Minibinder variants against a halobacterial output domain

Target, a halobacterial output domain-containing protein from Halobacteria: MTADKSPVHHDTLPEPTNLRDTLERAGIEHLDVDEERIVVIYQQAILMVTATDGQVTATQELDVELWEAAPRSTAPDSEAVLTSFTDELMAATSTPQ

Starting design, an 84-residue minibinder: SEEERRAALAMIRYLENLVEYAHREVMKLGPKQRREWARKRRGLLALIRILKIYASSGFYGAVLRQGEKIAALTRERLENLKRQ

Folding the sequences together gives this model.
Amino acid sequence: MTADKSPVHHDTLPEPTNLRDTLERAGIEHLDVDEERIVVIYQQAILMVTATDGQVTATQELDVELWEAAPRSTAPDSEAVLTSFTDELMAATSTPQ
Amino acid sequence: SEEERRAALAMIRYLENLVEYAHREVMKLGPKQRREWARKRRGLLALIRILKIYASSGFYGAVLRQGEKIAALTRERLENLKRQ
């Protein structure tokens, strides 16, 4: 078991995306930090999401970093939380609107 | 430990009071500042809720680490809105 890692995922969305609007539509609680970063609360974990090719209102590239694991999660499940968040985010951006 | 538990609970109480104080201050400002604050407040309250779960699960270090960040963000946001 690897206990000391803070995993970071680099993800590419299918299209340039307003992350703030997408998180609102998905009902995912968040706090805007600045134009490039949003703190996200997902499944009781705290994530930092950073737009790496633009602003949170228009980005296709992002990094997702786990800041705090959910209090009942084990360390091996940290990657599952990041993957689940990314999948849900991608599903929300792919919905025709 | 019991000392850590008490510190974490005190941090959460402090954060709730700080966010409420900031809310009252922002309500004295204009509609643009109030709209901007409303988004930030929702997020801050959500973070406080998760810190309460952390505390109830014995994760006091997470409460203290993130509580310090939340307090700083709240103070900074209030100061920035007042300067507008």

The site lies mostly on the target's strands, where L31, V39, I41, I46 and W67 offer hydrophobic surface, bordered by target E29, Q44, E68 and the loop around P71. The binder covers it with its second and third helices. Structures and outcomes here are all computed, so no statement about binding rests on an experiment. Every change is to the binder, and each mutant is built on, and compared with, the best design so far.

Y54W replaces a helix 2 tyrosine that hydrogen bonds to the backbone of target Q44 and A69 and rests against target E68 and P71. The change is predicted to impair binding. The mutant cannot be placed on the target with confidence. Tryptophan is bulkier and lacks the hydroxyl, so it may be unable to keep those hydrogen bonds.

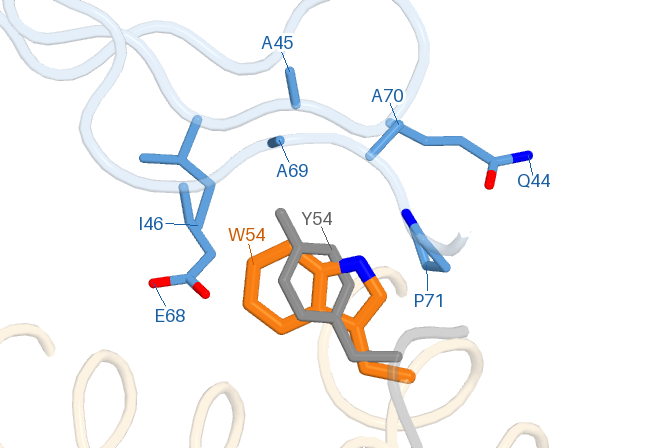
Y54W near target Q44, I46, E68, A69 and P71, with the old side chain gray, the new one orange and target residues blue. In every panel, a dashed line is a polar contact in that particular model; the description keeps to bonds found in a majority of the models.

G43H adds a side chain in helix 2 where glycine only grazes target H30 and L31. After this change, the binder is predicted to hold the target far more loosely than the starting design does. No reliable complex emerges, perhaps because the helix passes too close to the target strand to admit a ring.

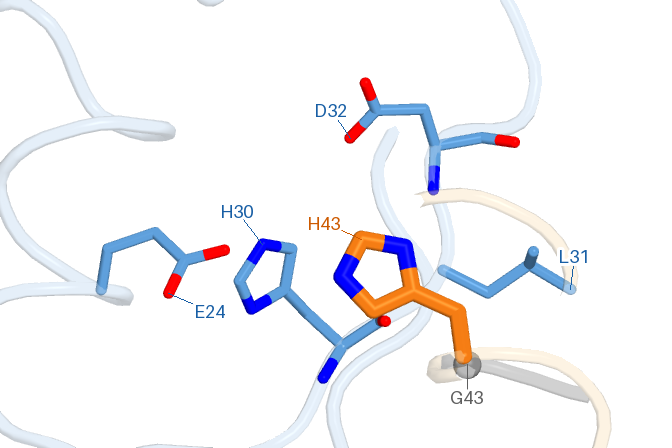
G43H laid onto the earlier design's pose, with target E24, H30, L31 and D32.

I50R+Q66M alters both helices. Binder I50 sits against target Q44 and I46, while binder Q66 touches and hydrogen bonds to target E68. The predicted effect is weaker binding. R50 forms a salt bridge with target E29 and touches target I41, and M66 lies against target I46, W67 and E68. Helix 3 gains contacts with target W67 and R37, but binder K40 leaves target L31 and binder Y54 loses its bond to target A69. The gains may not repay the lost hydrogen bonds and a charge placed beside hydrophobic surface.

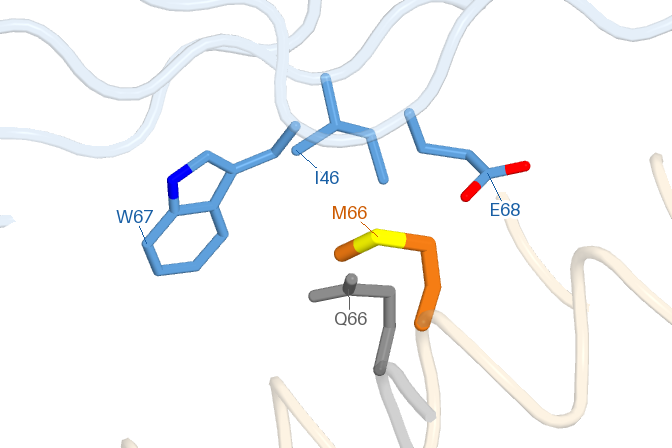
Q66M with target I46, W67 and E68.

G43Y+R65K replaces the glycine beside target H30 and L31, along with a helix 3 arginine that pairs with target E68. Introducing the two is expected to lower binding sharply. The bound position becomes uncertain. Lysine keeps the positive charge, so crowding by tyrosine seems the likelier cause, though the effects are not separated.

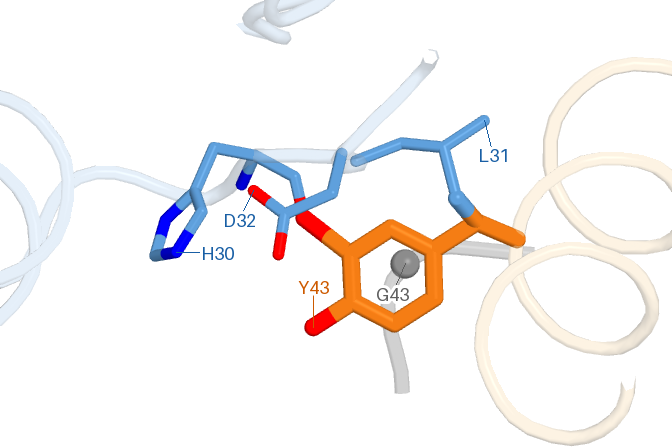
G43Y with target H30, L31 and D32.

Q66R+L73I changes two helix 3 residues: the glutamine bonded to target E68 and a leucine that just reaches target L31. The pair is predicted to impair binding severely. There is no dependable structure to inspect. Arginine could in principle pair with target E68, but its length may fit poorly, and the branched isoleucine may also disturb the helix.

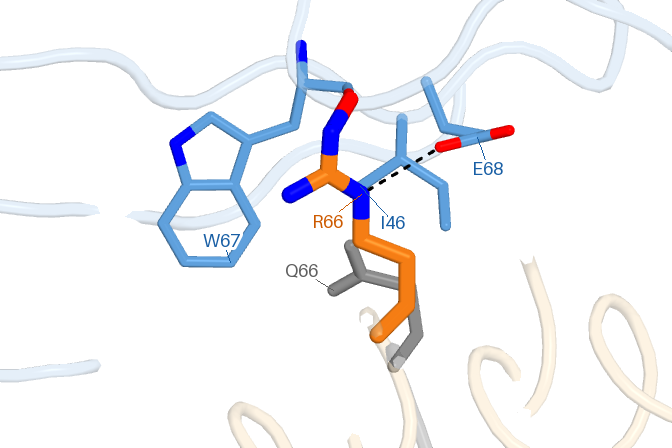
Q66R with target I46, W67 and E68.

I53H+Y54N swaps neighbours in helix 2. I53 brushes target Q44 and P71, and Y54 bonds to the target backbone while lying against target E68 and P71. The modelled hold on the target becomes much looser. No clear binding arrangement remains, plausibly because asparagine has neither the reach nor the surface of tyrosine. The histidine's share is unknown.

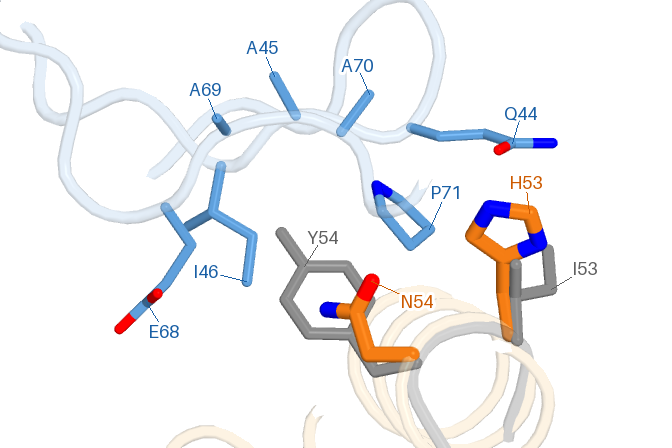
I53H+Y54N laid onto the earlier design's pose, with target Q44, I46, E68, A69 and P71.

Y54W+S56E replaces the same tyrosine together with a helix 2 serine that has no steady target contact. The expected result is that binding weakens. The mutant has no trustworthy placement. This resembles Y54W alone, suggesting that the glutamate does nothing to compensate.

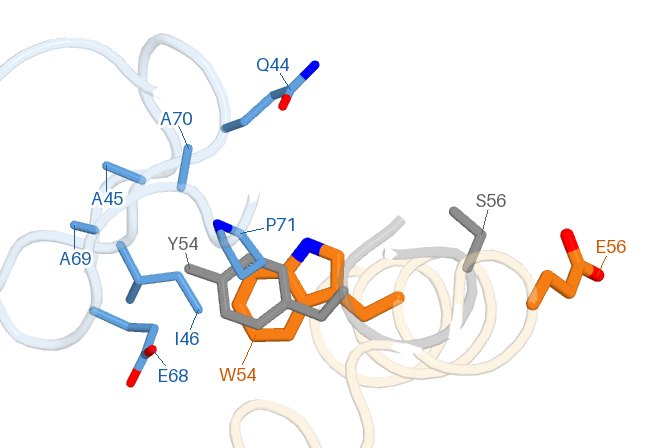
Y54W+S56E with target Q44, I46, E68, A69 and P71.

L44W+Q66F puts aromatic rings in place of a helix 2 leucine on target L31 and the glutamine bonded to target E68. Introducing them is predicted to lower binding greatly. The complex is too uncertain to read. Either ring could crowd the interface, and phenylalanine cannot make the glutamine's hydrogen bond.

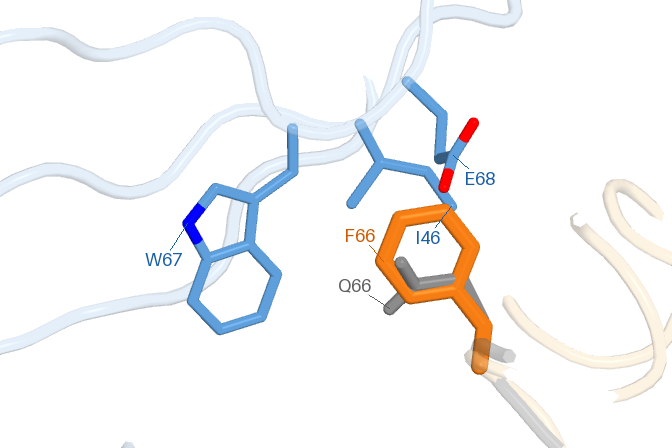
Q66F laid onto the earlier design's pose, with target I46, W67 and E68.

S57Q lengthens a residue at the end of helix 2 that touches target P71. It is predicted to improve binding by a large margin. Q57 keeps that contact and adds a hydrogen bond to target R72, although binder Y54 loses its bond to target A69. The longer polar side chain appears to reach a partner that serine cannot. S57Q is carried forward in the best design so far.

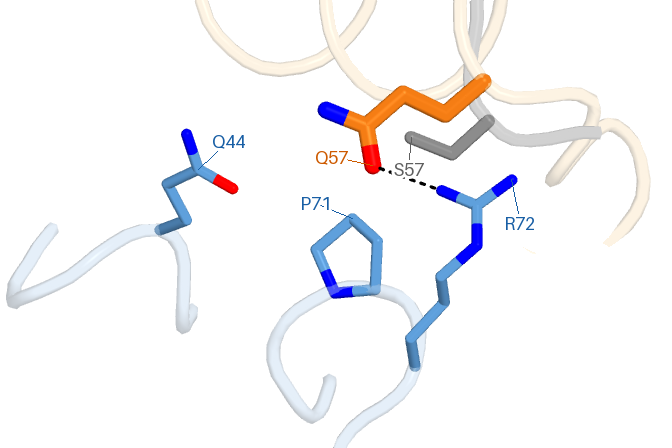
S57Q with target Q44, P71 and R72.

K69Y replaces a helix 3 lysine that lies against target W67. Afterward, the binder is expected to grip far more loosely than the S57Q design. No convincing complex forms. A flexible lysine can lay its carbon chain along a tryptophan, whereas a rigid ring may not fit the same space.

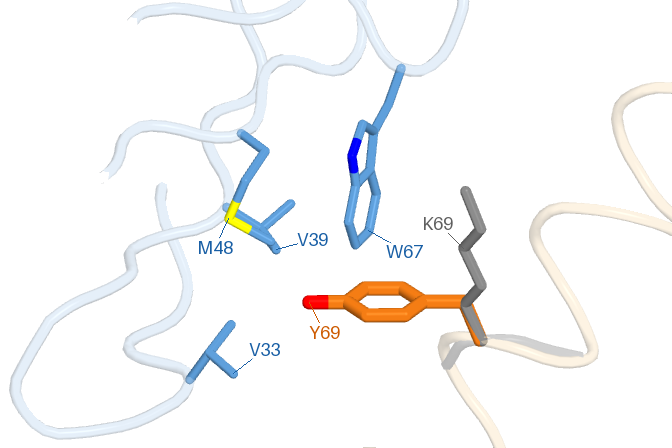
K69Y laid onto the earlier design's pose, with target V33, V39, M48 and W67.

G43H+L73M changes the glycine near target H30 and L31 and a leucine that now rests on target V33. The computed effect is much weaker binding. The binder's position is unresolved, as with G43H alone, so the histidine may be enough to explain the loss.

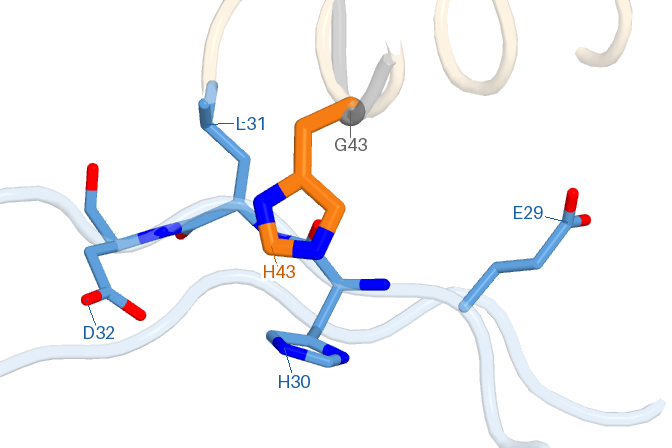
G43H laid onto the earlier design's pose, with target E29, H30, L31 and D32.

R39L+L44R replaces a helix 2 arginine close to the like-charged target R20 and the leucine that covers target L31. Introducing both is predicted to reduce binding steeply. The new contacts cannot be assigned. Any relief of repulsion is perhaps outweighed by moving a charge onto hydrophobic target L31.

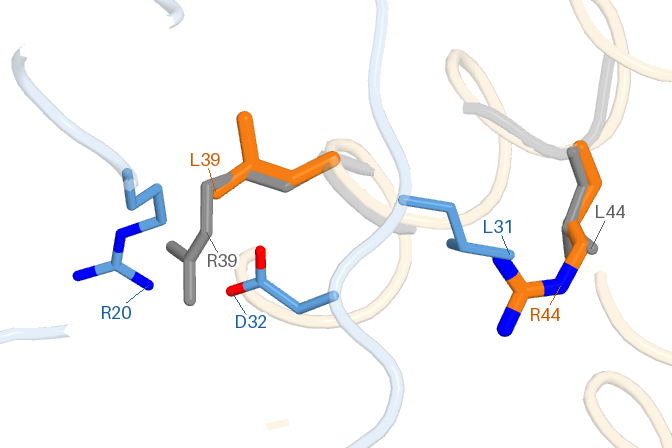
R39L+L44R laid onto the earlier design's pose, with target R20, L31 and D32.

F59Y+A62R alters a loop phenylalanine touching target P71 and R72 and a helix 3 alanine against target E68. Together they are expected to impair binding greatly. Y59 touches only target P71, while R62 makes a salt bridge with target E68 and a hydrogen bond to the backbone of target A69. The binder also shifts, so making room for arginine may cost more than these bonds return.

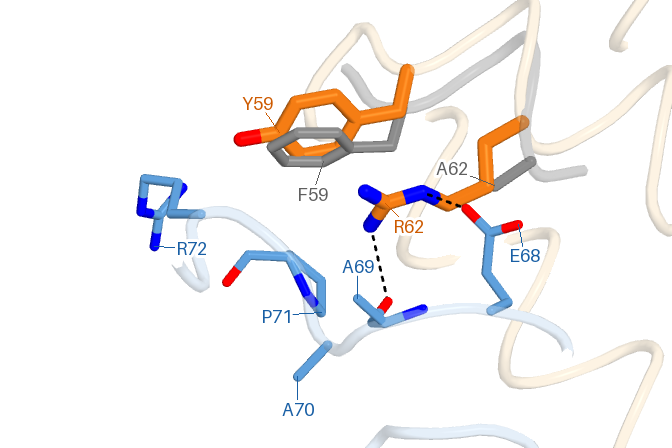
F59Y+A62R with target E68, A69, A70, P71 and R72.

Y54W+Q66M replaces two residues that both now touch target I46 and E68. Y54 also bonds to the backbone of target Q44, and Q66 to target E68 and the backbone of target W67. The predicted hold is far looser than that of the best design so far. No credible placement results, which fits a loss of hydrogen bonds from both helices at once.

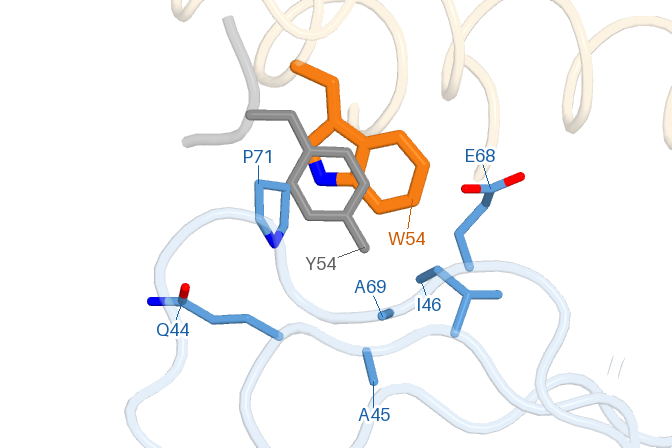
Y54W with target Q44, I46, E68, A69 and P71.

I50L+F59A reshapes the residue on target Q44 and I46 and trims the loop ring on target P71 and R72. The predicted effect is stronger binding. L50 keeps both partners and adds target I41, while A59 touches only target P71. Leucine may fill the hydrophobic patch better, though the smaller loop residue could contribute too. Both changes are carried forward.

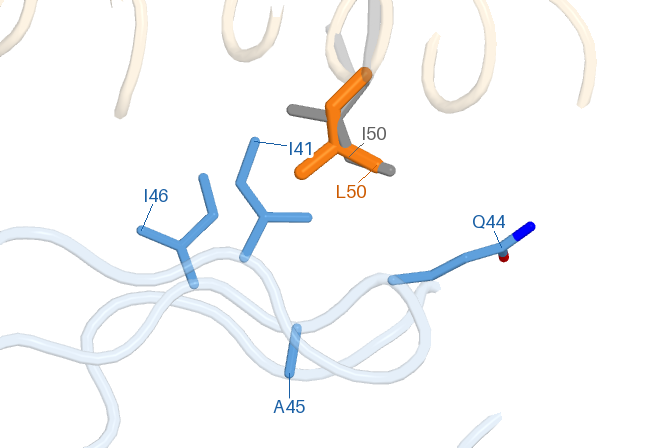
I50L with target I41, Q44, A45 and I46.

Q57E+R77I changes the glutamine against target P71 and a helix 3 arginine that hydrogen bonds to the backbone of target V33. Introducing the pair is expected to raise binding. E57 stays on target P71 and forms a salt bridge with target R72, and I77 settles against target L31. Binder K40 trades target L31 for a bond to the backbone of target D32, and binder Q66 gains packing with target W67. Meanwhile, binder A59 leaves target P71 and binder E76 nears the like-charged target D34. Charge pairing and added hydrophobic contact could each explain the gain. Both changes join the best design so far.

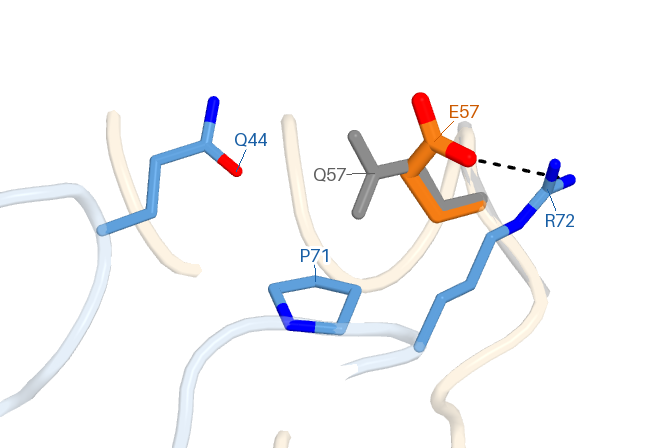
Q57E with target Q44, P71 and R72.

K69M removes the charge from the residue lying along target W67. It is predicted to make little difference to binding. M69 keeps the contact, while binder Q66 and L73 lose their packing against that tryptophan. Taken with K69Y, this suggests that a slim, flexible chain matters more here than charge. The lysine stays.

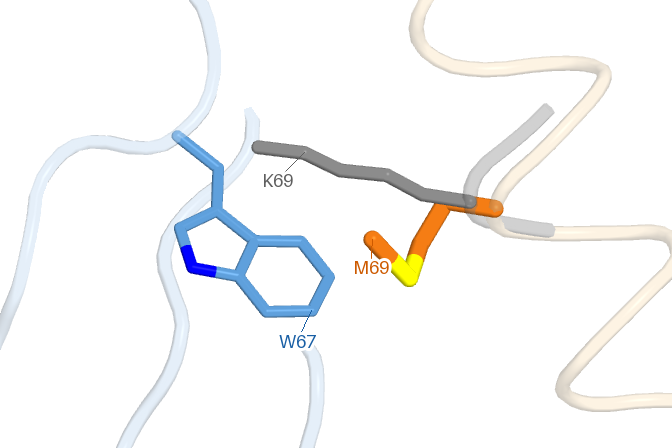
K69M with target W67.

G43L puts an aliphatic side chain where glycine skims target H30 and L31. After the change, the binder is predicted to hold on more loosely than the best design so far. L43 contacts both residues and binder K40 regains target L31, but binder L47 loses it. The new leucine seems to displace existing packing, consistent with the limited room inferred for histidine and tyrosine.

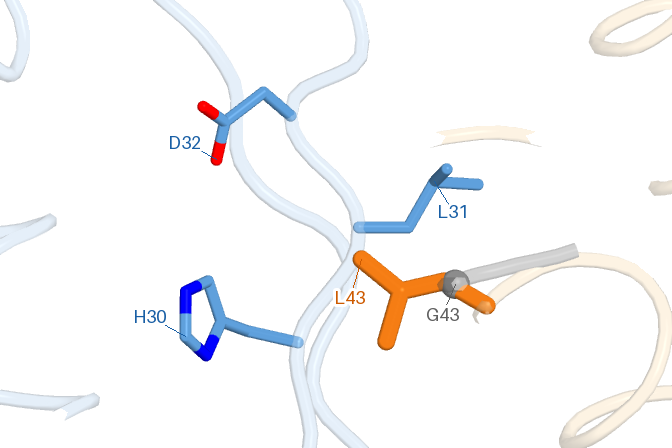
G43L with target H30, L31 and D32.

Y54N shortens the residue that bonds to the backbone of target Q44 and rests on target I46, E68 and P71. The modelled effect is weaker binding. N54 retains only target P71. Binder A59 regains that proline, but binder L50, E57 and A62 lose their packing against target I41, P71 and E68, respectively. The tyrosine appears to seat its neighbours as well as making its own contacts.

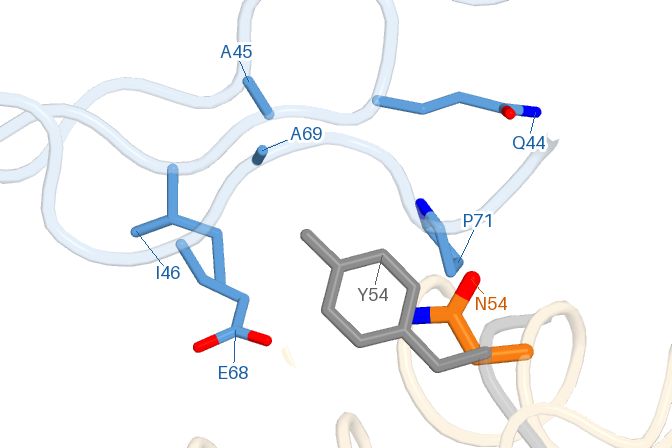
Y54N with target Q44, I46, E68, A69 and P71.

The best design overall carries I50L+S57E+F59A+R77I. Its interface is modelled with confidence, and it is predicted to bind far better than the start.

Final sequence: SEEERRAALAMIRYLENLVEYAHREVMKLGPKQRREWARKRRGLLALIRLLKIYASEGAYGAVLRQGEKIAALTREILENLKRQ

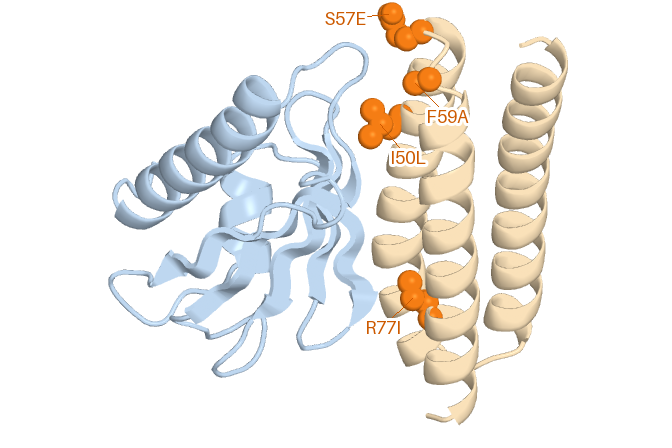
The whole final complex, with the target pale blue, the binder pale orange and side chains that differ from the start as orange spheres.

The predictions favor a binder that covers the target's strands with aliphatic side chains: L44 and I77 on target L31, L47 and L50 around target I41 and I46, and L73 on target V33 and W67. Binder position 54 favors tyrosine, which combines broad packing with a bond to the backbone of target Q44. Position 57 favors a polar side chain long enough to reach target R72, either glutamine or glutamate. Binder Q66 supplies hydrogen bonds to target W67 and E68, and position 69 accepts a flexible lysine or methionine. Around this core, binder R39, R49, R65 and E76 pair with target D32, E29, E68 and R37, respectively. Support for binder L50, A59, E57 and I77 comes from paired changes, so their separate contributions are unknown.

The predictions disfavor bulk at binder position 43, tryptophan or asparagine at 54, and tyrosine at 69. Less directly, paired changes argue against arginine at 44, 50, 62 or 66, large rings at 44 or 66, and methionine at 66. An added contact or salt bridge seems to help only when the surrounding packing is largely preserved.